Side-chain changes in a minibinder against a bacterial four helix bundle protein

The target is a four helix bundle protein from bacteria.

Target sequence: MAKGEWGSPKDLKARTQELALRVIRLTRALPSSPEGWVLGKQVLRSGTAVGANYRSCQRGKSKADFIAKLAVAEEEADETCYWLELIIGAELLPRERVEPILREAMEITAILTAAGKTAKENREK

Starting binder sequence: MSEREKIVEAVAENAGVDKEIMRLIVENFYRNAADDPEAARRLVRAYREKDYDTALKIPLEFVQ

Folding the sequences together gives this model.
Amino acid sequence: MAKGEWGSPKDLKARTQELALRVIRLTRALPSSPEGWVLGKQVLRSGTAVGANYRSCQRGKSKADFIAKLAVAEEEADETCYWLELIIGAELLPRERVEPILREAMEITAILTAAGKTAKENREK
Amino acid sequence: MSEREKIVEAVAENAGVDKEIMRLIVENFYRNAADDPEAARRLVRAYREKDYDTALKIPLEFVQ
């Protein structure tokens, strides 16, 4: 990849979209087996939902809506981490292939957790 | 512009986080690091050294 598919991610919207694309590519490499099929479906759903919910929270209908959608994005990011950990632990793909994606999902989860805590605290006065 | 606001702007421009999100992260950090002046010094040092990836990661240590 002489350049990124997007260029370098510039914001969390771009980062969550890139995460989704990396998850899609990862699922294509999973074995054609019951565990590969089930875990692939699960990580595909959660990994693509992170950006969808983050995008929804940025549309900003209210502070309550922003906080709610951010929390959903956080849940999806954390769930994505779990499925990736299972893929590593079950040795469905080499650790070195999955670990960079897991690290990004973990950082996105931490970002969403920190932002969500502050937004919730600020609304409560 | 305050140093906190400068950190928010610089990290957001360079580390793949929206300015509004980064402000929330930095706000969480200073709330939770009130009793940890070394953490605040580490953040400022990372910012001054233009190590924006580290400047993002330090506040994230305080999400637990």

All structures and binding outcomes here come from computation, and none has been measured.

1. The first change is Arg31Ile, in binder helix 2, where the arginine forms a salt bridge with target Glu121 and a hydrogen bond to Asn122. Predicted affinity is essentially unaltered. Isoleucine makes no lasting contact with the target, so the arginine's polar links seem to add little net binding, perhaps because water competes for them. The starting sequence remains the working design.

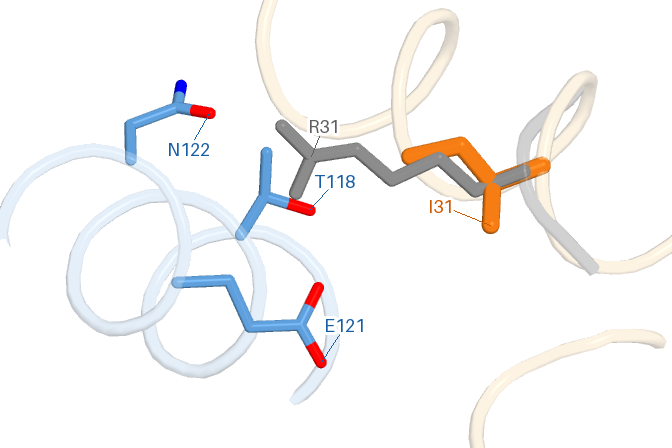
Arg31Ile beside target Thr118, Glu121 and Asn122, with the old side chain in gray, the new one in orange and target residues in blue. Throughout, dashed lines are the polar contacts of just the one model drawn; the text goes by what most predictions agree on, which may be fewer bonds.

2. Ile25Val + Glu61Gly shortens a helix 2 side chain that rests on target Ile111 and removes a helix 4 glutamate that has no regular partner on the target. Predicted affinity goes up, and both changes enter the working design. Val25 sits against target Ala114 and Ala115, while Gly61 stays out of contact. Binder Asn28 now reaches target Ala114, and binder Phe62 reaches Glu107 and Ala110. In exchange, binder Ile21 leaves target Ala115, and binder Val63 leaves Thr113 and Ala114. The smaller valine may let the helices settle together differently, but neither change is tested alone.

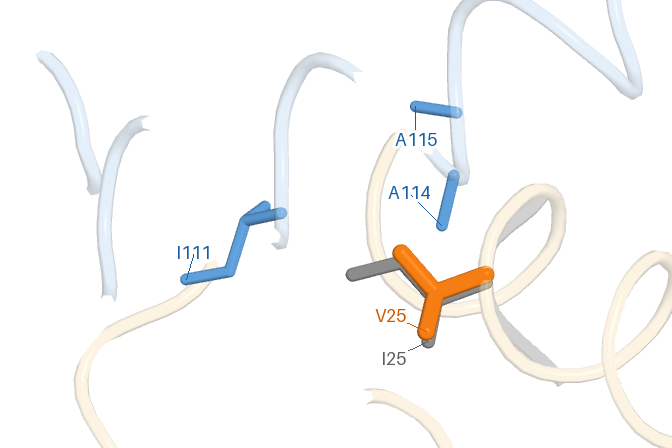
Ile25Val with target Ile111, Ala114 and Ala115.

3. Ile21Ala + Leu60Lys replaces the helix 2 isoleucine lying against target Tyr54 and Phe66 and the helix 4 leucine covering target Ala110 and Ile111. The prediction is a much worse binder, and the pair is dropped. The variant cannot be placed reliably on the target. Alanine probably leaves a gap by the aromatic rings, and lysine brings charge to a nonpolar patch, so either could be responsible.

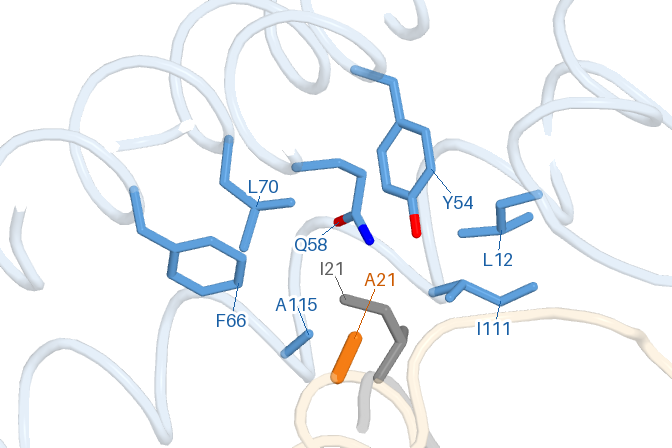
Ile21Ala, overlaid on the working design's pose, among target residues including Leu12, Tyr54, Phe66 and Ile111.

4. Leu24Asp alters the middle of helix 2, where leucine nestles among target Phe66, Ala115 and Thr118 and has a backbone hydrogen bond with Thr118. The change is computed to be strongly affinity-reducing, so Leu24 stays. No dependable bound arrangement emerges. A short carboxylate would likely give up the hydrophobic packing and also pay to shed its water.

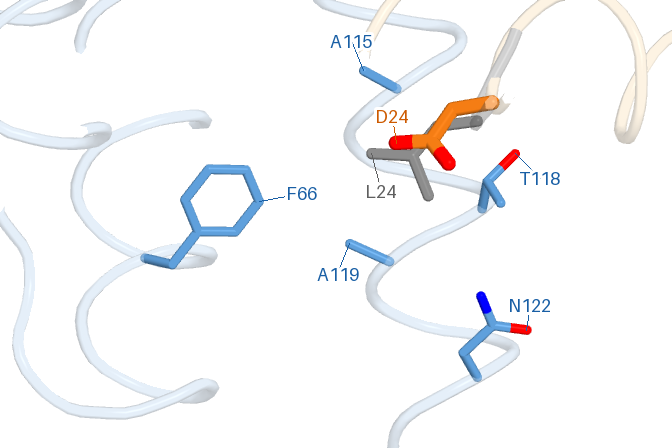
Leu24Asp with target Phe66, Ala115, Thr118, Ala119 and Asn122.

5. Asn28Asp + Arg42Glu makes the binder more negative. Asn28, in helix 2, touches target Ala114 and has a backbone hydrogen bond with Thr118, while Arg42, in helix 3, has no persistent target contact. Set against the working design, the variant is predicted to be a far weaker binder and is discarded. Asp28 keeps the hydrogen bond and even gains a salt bridge to target Lys117, and Glu42 stays unengaged, so the contacts do not explain the loss. Partial burial of the aspartate or altered charge balance within the binder might.

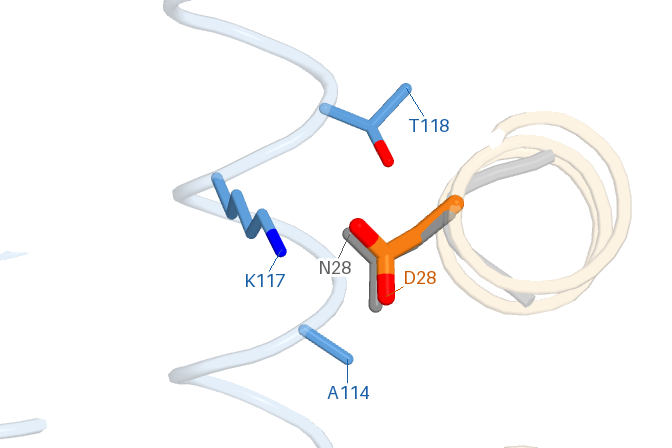
Asn28Asp next to target Ala114, Lys117 and Thr118.

6. Phe62Trp enlarges a ring in the binder's C-terminal loop that lies on target Met106, Glu107 and Ala110. With this change, modelled binding weakens, and phenylalanine is retained. Tryptophan touches the same residues, leaving no obvious cause. Its larger ring may be harder to accommodate while reaching nothing new.

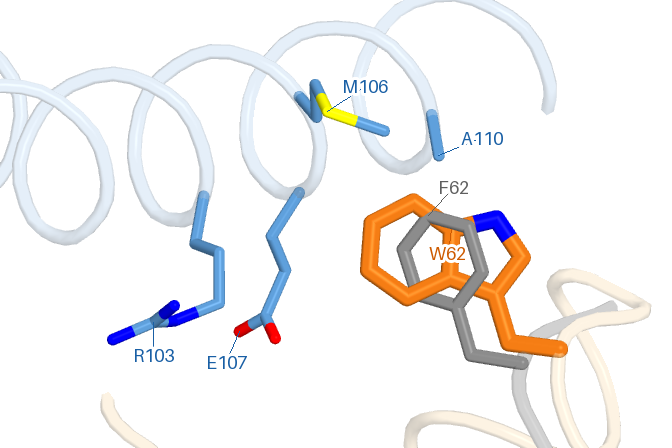
Phe62Trp near target Arg103, Met106, Glu107 and Ala110.

7. Leu24Glu puts glutamate in place of the leucine that meets target Phe66, Ala115 and Thr118. Predicted affinity is severely compromised, and the change is not kept. The binder finds no trustworthy docking position. Glutamate is a methylene longer than aspartate, but the extra reach apparently cannot offset a charge in this largely nonpolar site.

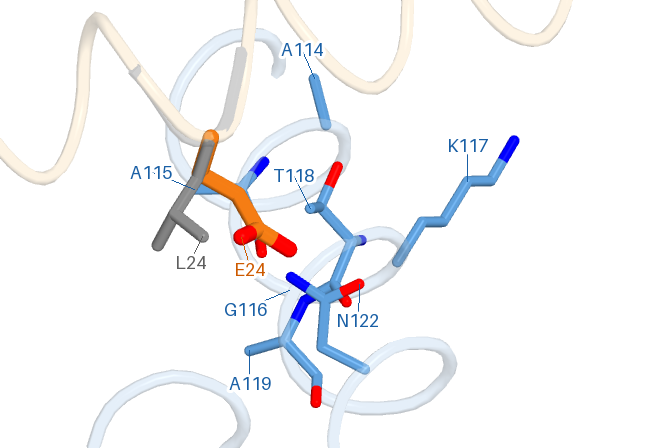
Leu24Glu, superimposed on the working design's pose, beside target residues including Ala115, Thr118 and Ala119.

8. Leu24Glu + Phe62Tyr combines that glutamate with a hydroxyl on the loop ring. Binder Leu24 contacts target Phe66, Ala115 and Thr118, and binder Phe62 contacts Met106, Glu107 and Ala110. Predicted affinity goes down sharply, and neither change is adopted. The binding geometry is again uncertain. Since Leu24Glu causes a large loss by itself, this step says little about tyrosine.

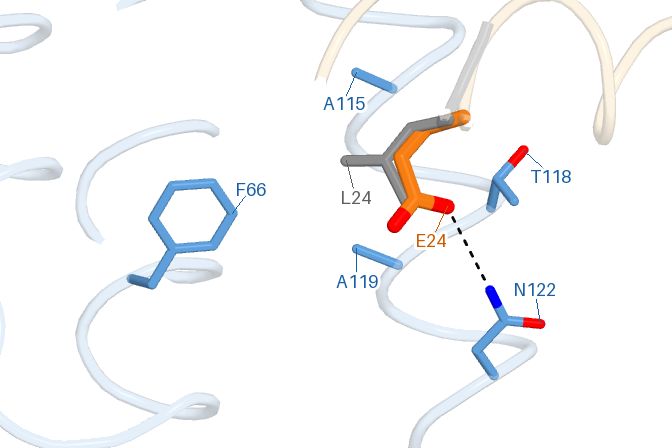
The Leu24Glu change with target Phe66, Ala115, Thr118, Ala119 and Asn122.

9. Leu24Val keeps a hydrocarbon side chain facing target Phe66, Ala115 and Thr118, but shortens it. The result is a much worse binder by prediction, and leucine stays. No convincing complex is modelled, which suggests that being hydrophobic is not enough here. Valine branches closer to the backbone, may fall short of Phe66, and is generally less favorable in a helix.

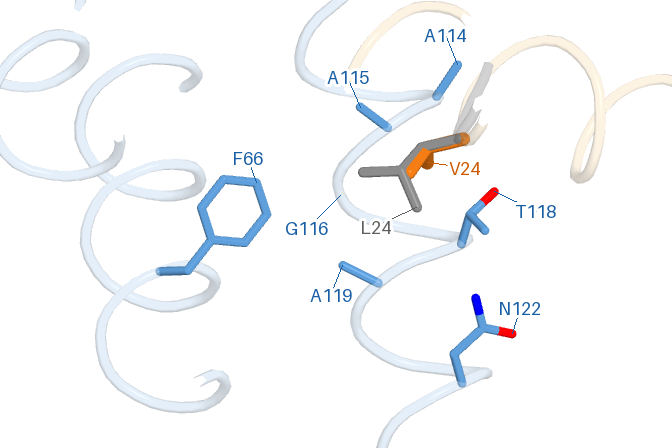
Leu24Val, placed on the working design's pose, with target residues including Phe66, Ala115 and Thr118.

10. Pro59Leu replaces a helix 4 proline that has no sustained contact with the target. It is computed to be affinity-enhancing and joins the working design. Leu59 does not engage the target either, but other contacts shift. Binder Leu56 meets target Glu107 and binder Val63 meets Ala110, while binder Phe62 leaves both. The backbone hydrogen bond between binder Gly16 and target Leu12, seen in the starting design, also returns. The benefit is probably indirect: proline lacks the amide hydrogen used in helical hydrogen bonding, so leucine may let helix 4 take a better-fitting shape.

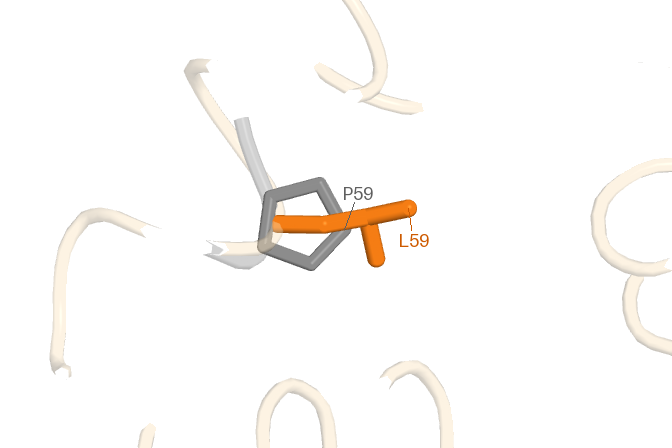
Pro59Leu, with no target residue near enough to be drawn.

11. Leu24Tyr introduces a large aromatic side chain where leucine fits against target Phe66, Ala115 and Thr118. Compared with the updated working design, the variant is expected to bind far more weakly and is set aside. Tyr24 instead touches target Leu21, on another part of the bundle, and binder Val25 loses target Ala115. The ring is plausibly too bulky for the original site and displaces the binder.

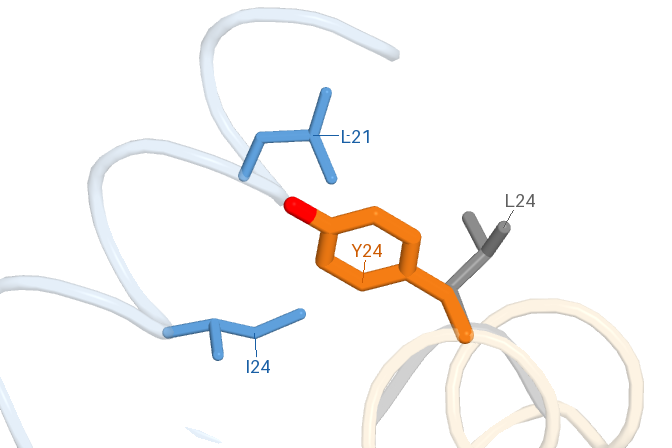
Leu24Tyr with target Leu21 and Ile24, the earlier binder overlaid on the variant's pose.

12. Ile21Asp + Leu60Phe changes the isoleucine now touching target Leu12, Tyr54 and Phe66, along with the leucine on target Ala110 and Ile111. With these changes, predicted binding weakens greatly, so the working design stands. There is no reliable pose from which to read contacts. Aspartate is likely a poor match for the hydrophobic cluster, though the bulkier phenylalanine could also contribute.

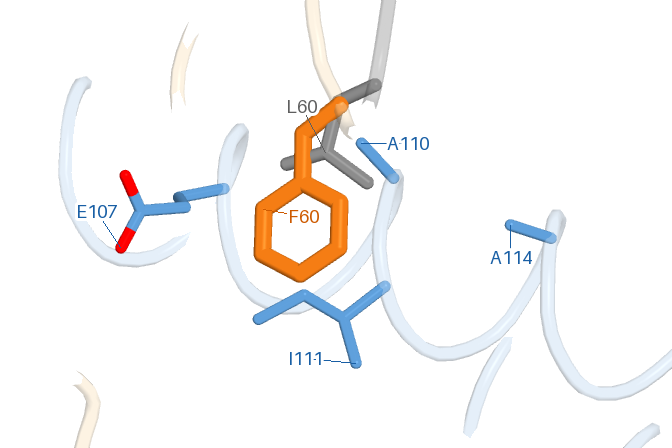
Leu60Phe, with the variant overlaid on the working design's pose, beside target Glu107, Ala110, Ile111 and Ala114.

13. Leu24Gln presents a neutral, polar side chain to leucine's target partners Phe66, Ala115 and Thr118. Computed affinity is heavily compromised, and the change is rejected. Gln24 keeps Ala115, Thr118 and the backbone hydrogen bond, but loses Phe66. Binder Ile21 also comes away from target Tyr54 and Phe66, and binder Val25 from Ala115. This suggests that leucine's fit helps seat its hydrophobic neighbors too.

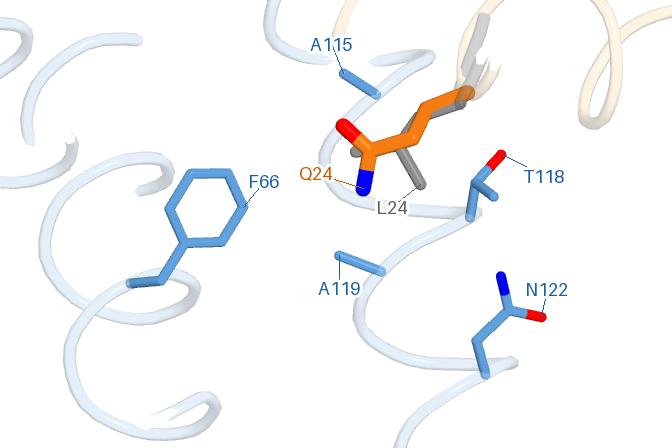
Leu24Gln among target Phe66, Ala115, Thr118, Ala119 and Asn122.

14. Ile21Val trims a carbon from the side chain that spans target Leu12, Tyr54 and Phe66. Predicted affinity goes down, and isoleucine is kept. Valine holds on to Tyr54 alone, and binder Arg31 ends up near the similarly charged target Lys125. Isoleucine's extra length seems necessary to bridge the cluster, and the repulsion may add to the cost.

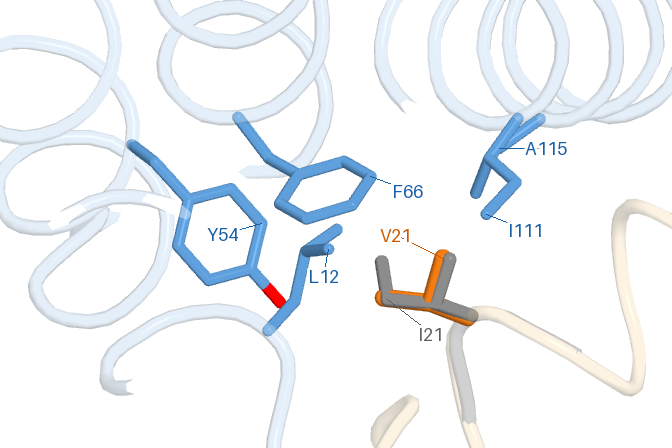
Ile21Val with target Leu12, Tyr54, Phe66, Ile111 and Ala115.

15. Leu60Phe, now alone, puts a ring where the helix 4 leucine covers target Ala110 and Ile111. It is modelled as a much worse binder and is not carried forward. Phe60 touches the same residues, but binder Leu56 loses target Glu107, and binder Val63 loses Ala110 and Ala114. The rigid ring may prop this end of the binder away from the target. This change could also be enough to account for step 12.

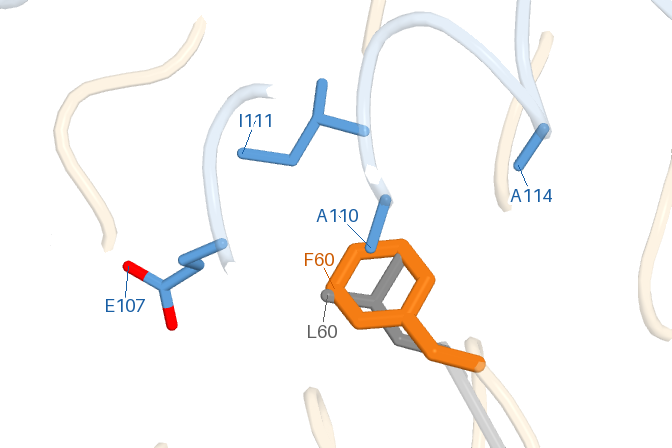
Leu60Phe against target Glu107, Ala110, Ile111 and Ala114.

16. Arg31Pro + Leu60Phe pairs the same swap over target Ala110 and Ile111 with a proline in helix 2. In the working design, Arg31 hydrogen-bonds to target Thr118 and lies against Glu121 in a salt bridge. The pair is predicted to be strongly affinity-reducing and is dropped. The variant has no well-defined placement. Proline may distort helix 2, but Leu60Phe is so damaging alone that the proline's share cannot be judged.

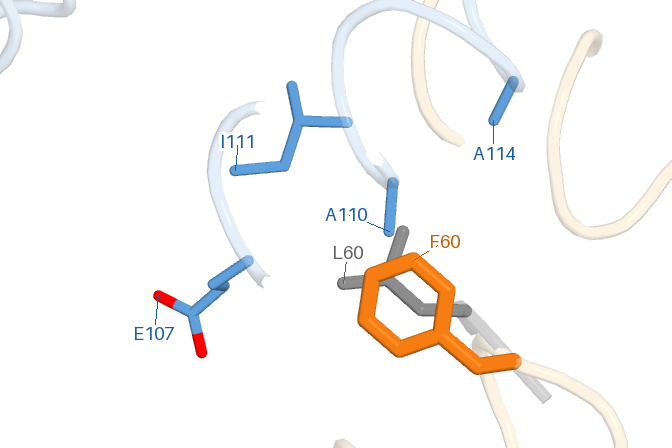
Leu60Phe in the Arg31Pro + Leu60Phe variant, set on the working design's pose, with target Glu107, Ala110, Ile111 and Ala114.

17. Glu13Arg + Ala15Leu alters helix 1, where Glu13 has no stable target contact and Ala15 makes a backbone hydrogen bond with target Arg15. Set against the working design, the variant is a weaker predicted binder and is not kept. Leu15 preserves the hydrogen bond and Arg13 finds no partner, so the contacts offer no explanation. The added bulk or reversed charge might disturb the binder itself.

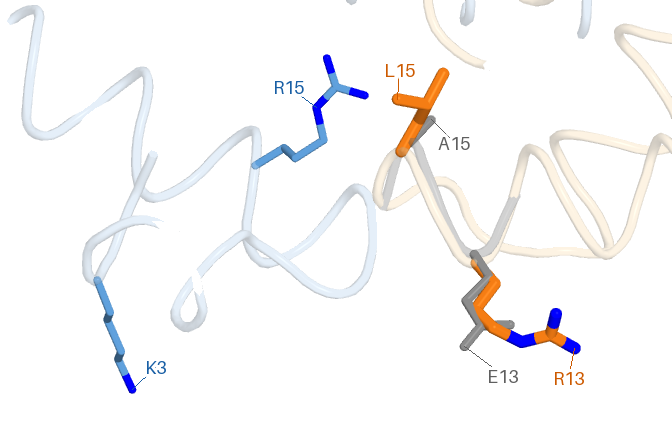
Ala15Leu and Glu13Arg with target Lys3 and Arg15.

The best design overall is the one from step 10, carrying Ile25Val + Pro59Leu + Glu61Gly. It is predicted to bind far better than the starting design, and its interface is modelled with confidence.

Final binder sequence: MSEREKIVEAVAENAGVDKEIMRLVVENFYRNAADDPEAARRLVRAYREKDYDTALKILLGFVQ

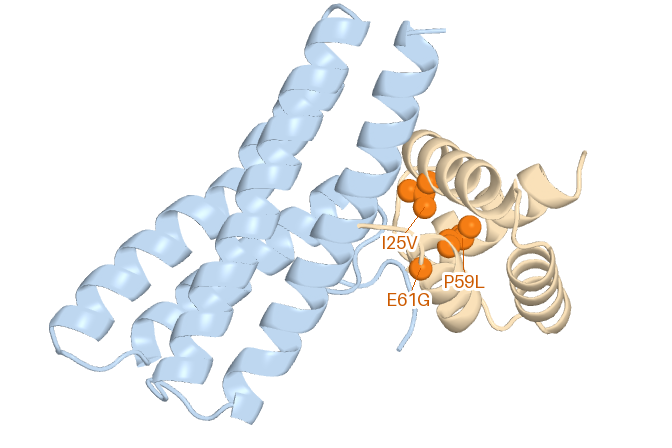
The whole final complex, with the target in pale blue, the binder in pale orange and side chains that differ from the start as orange spheres.

For this target, the predictions favor closely sized aliphatic side chains at binder positions 21, 24 and 60. Leucine at 24 fits target Phe66, Ala115 and Thr118, and the acidic, polar, smaller and aromatic replacements tried there all bring large predicted losses. Isoleucine at 21 spans target Leu12, Tyr54 and Phe66 better than valine does. Leucine at 60 suits target Ala110 and Ile111 far better than phenylalanine. Valine at 25 fills in over target Ile111, Ala114 and Ala115, although its benefit is seen only together with Gly61. Leucine is also favored over proline at 59, probably through the shape of helix 4.

Polar contacts surround this core. Binder Ala15 and Gly16 make backbone hydrogen bonds with target Arg15 and Leu12, respectively, and binder Asp18 bonds to Leu12 and Tyr54. Binder Glu27 and Asn28 bond to target Asn122 and Thr118. Salt bridges look less decisive, since binder Arg31 can give way to isoleucine with little predicted effect, and the bridge gained by Asn28Asp + Arg42Glu accompanies a large loss. The predictions favor keeping charge out of the core, leaving positions 21 and 24 at their present length, and avoiding extra bulk at 24, 60 and 62.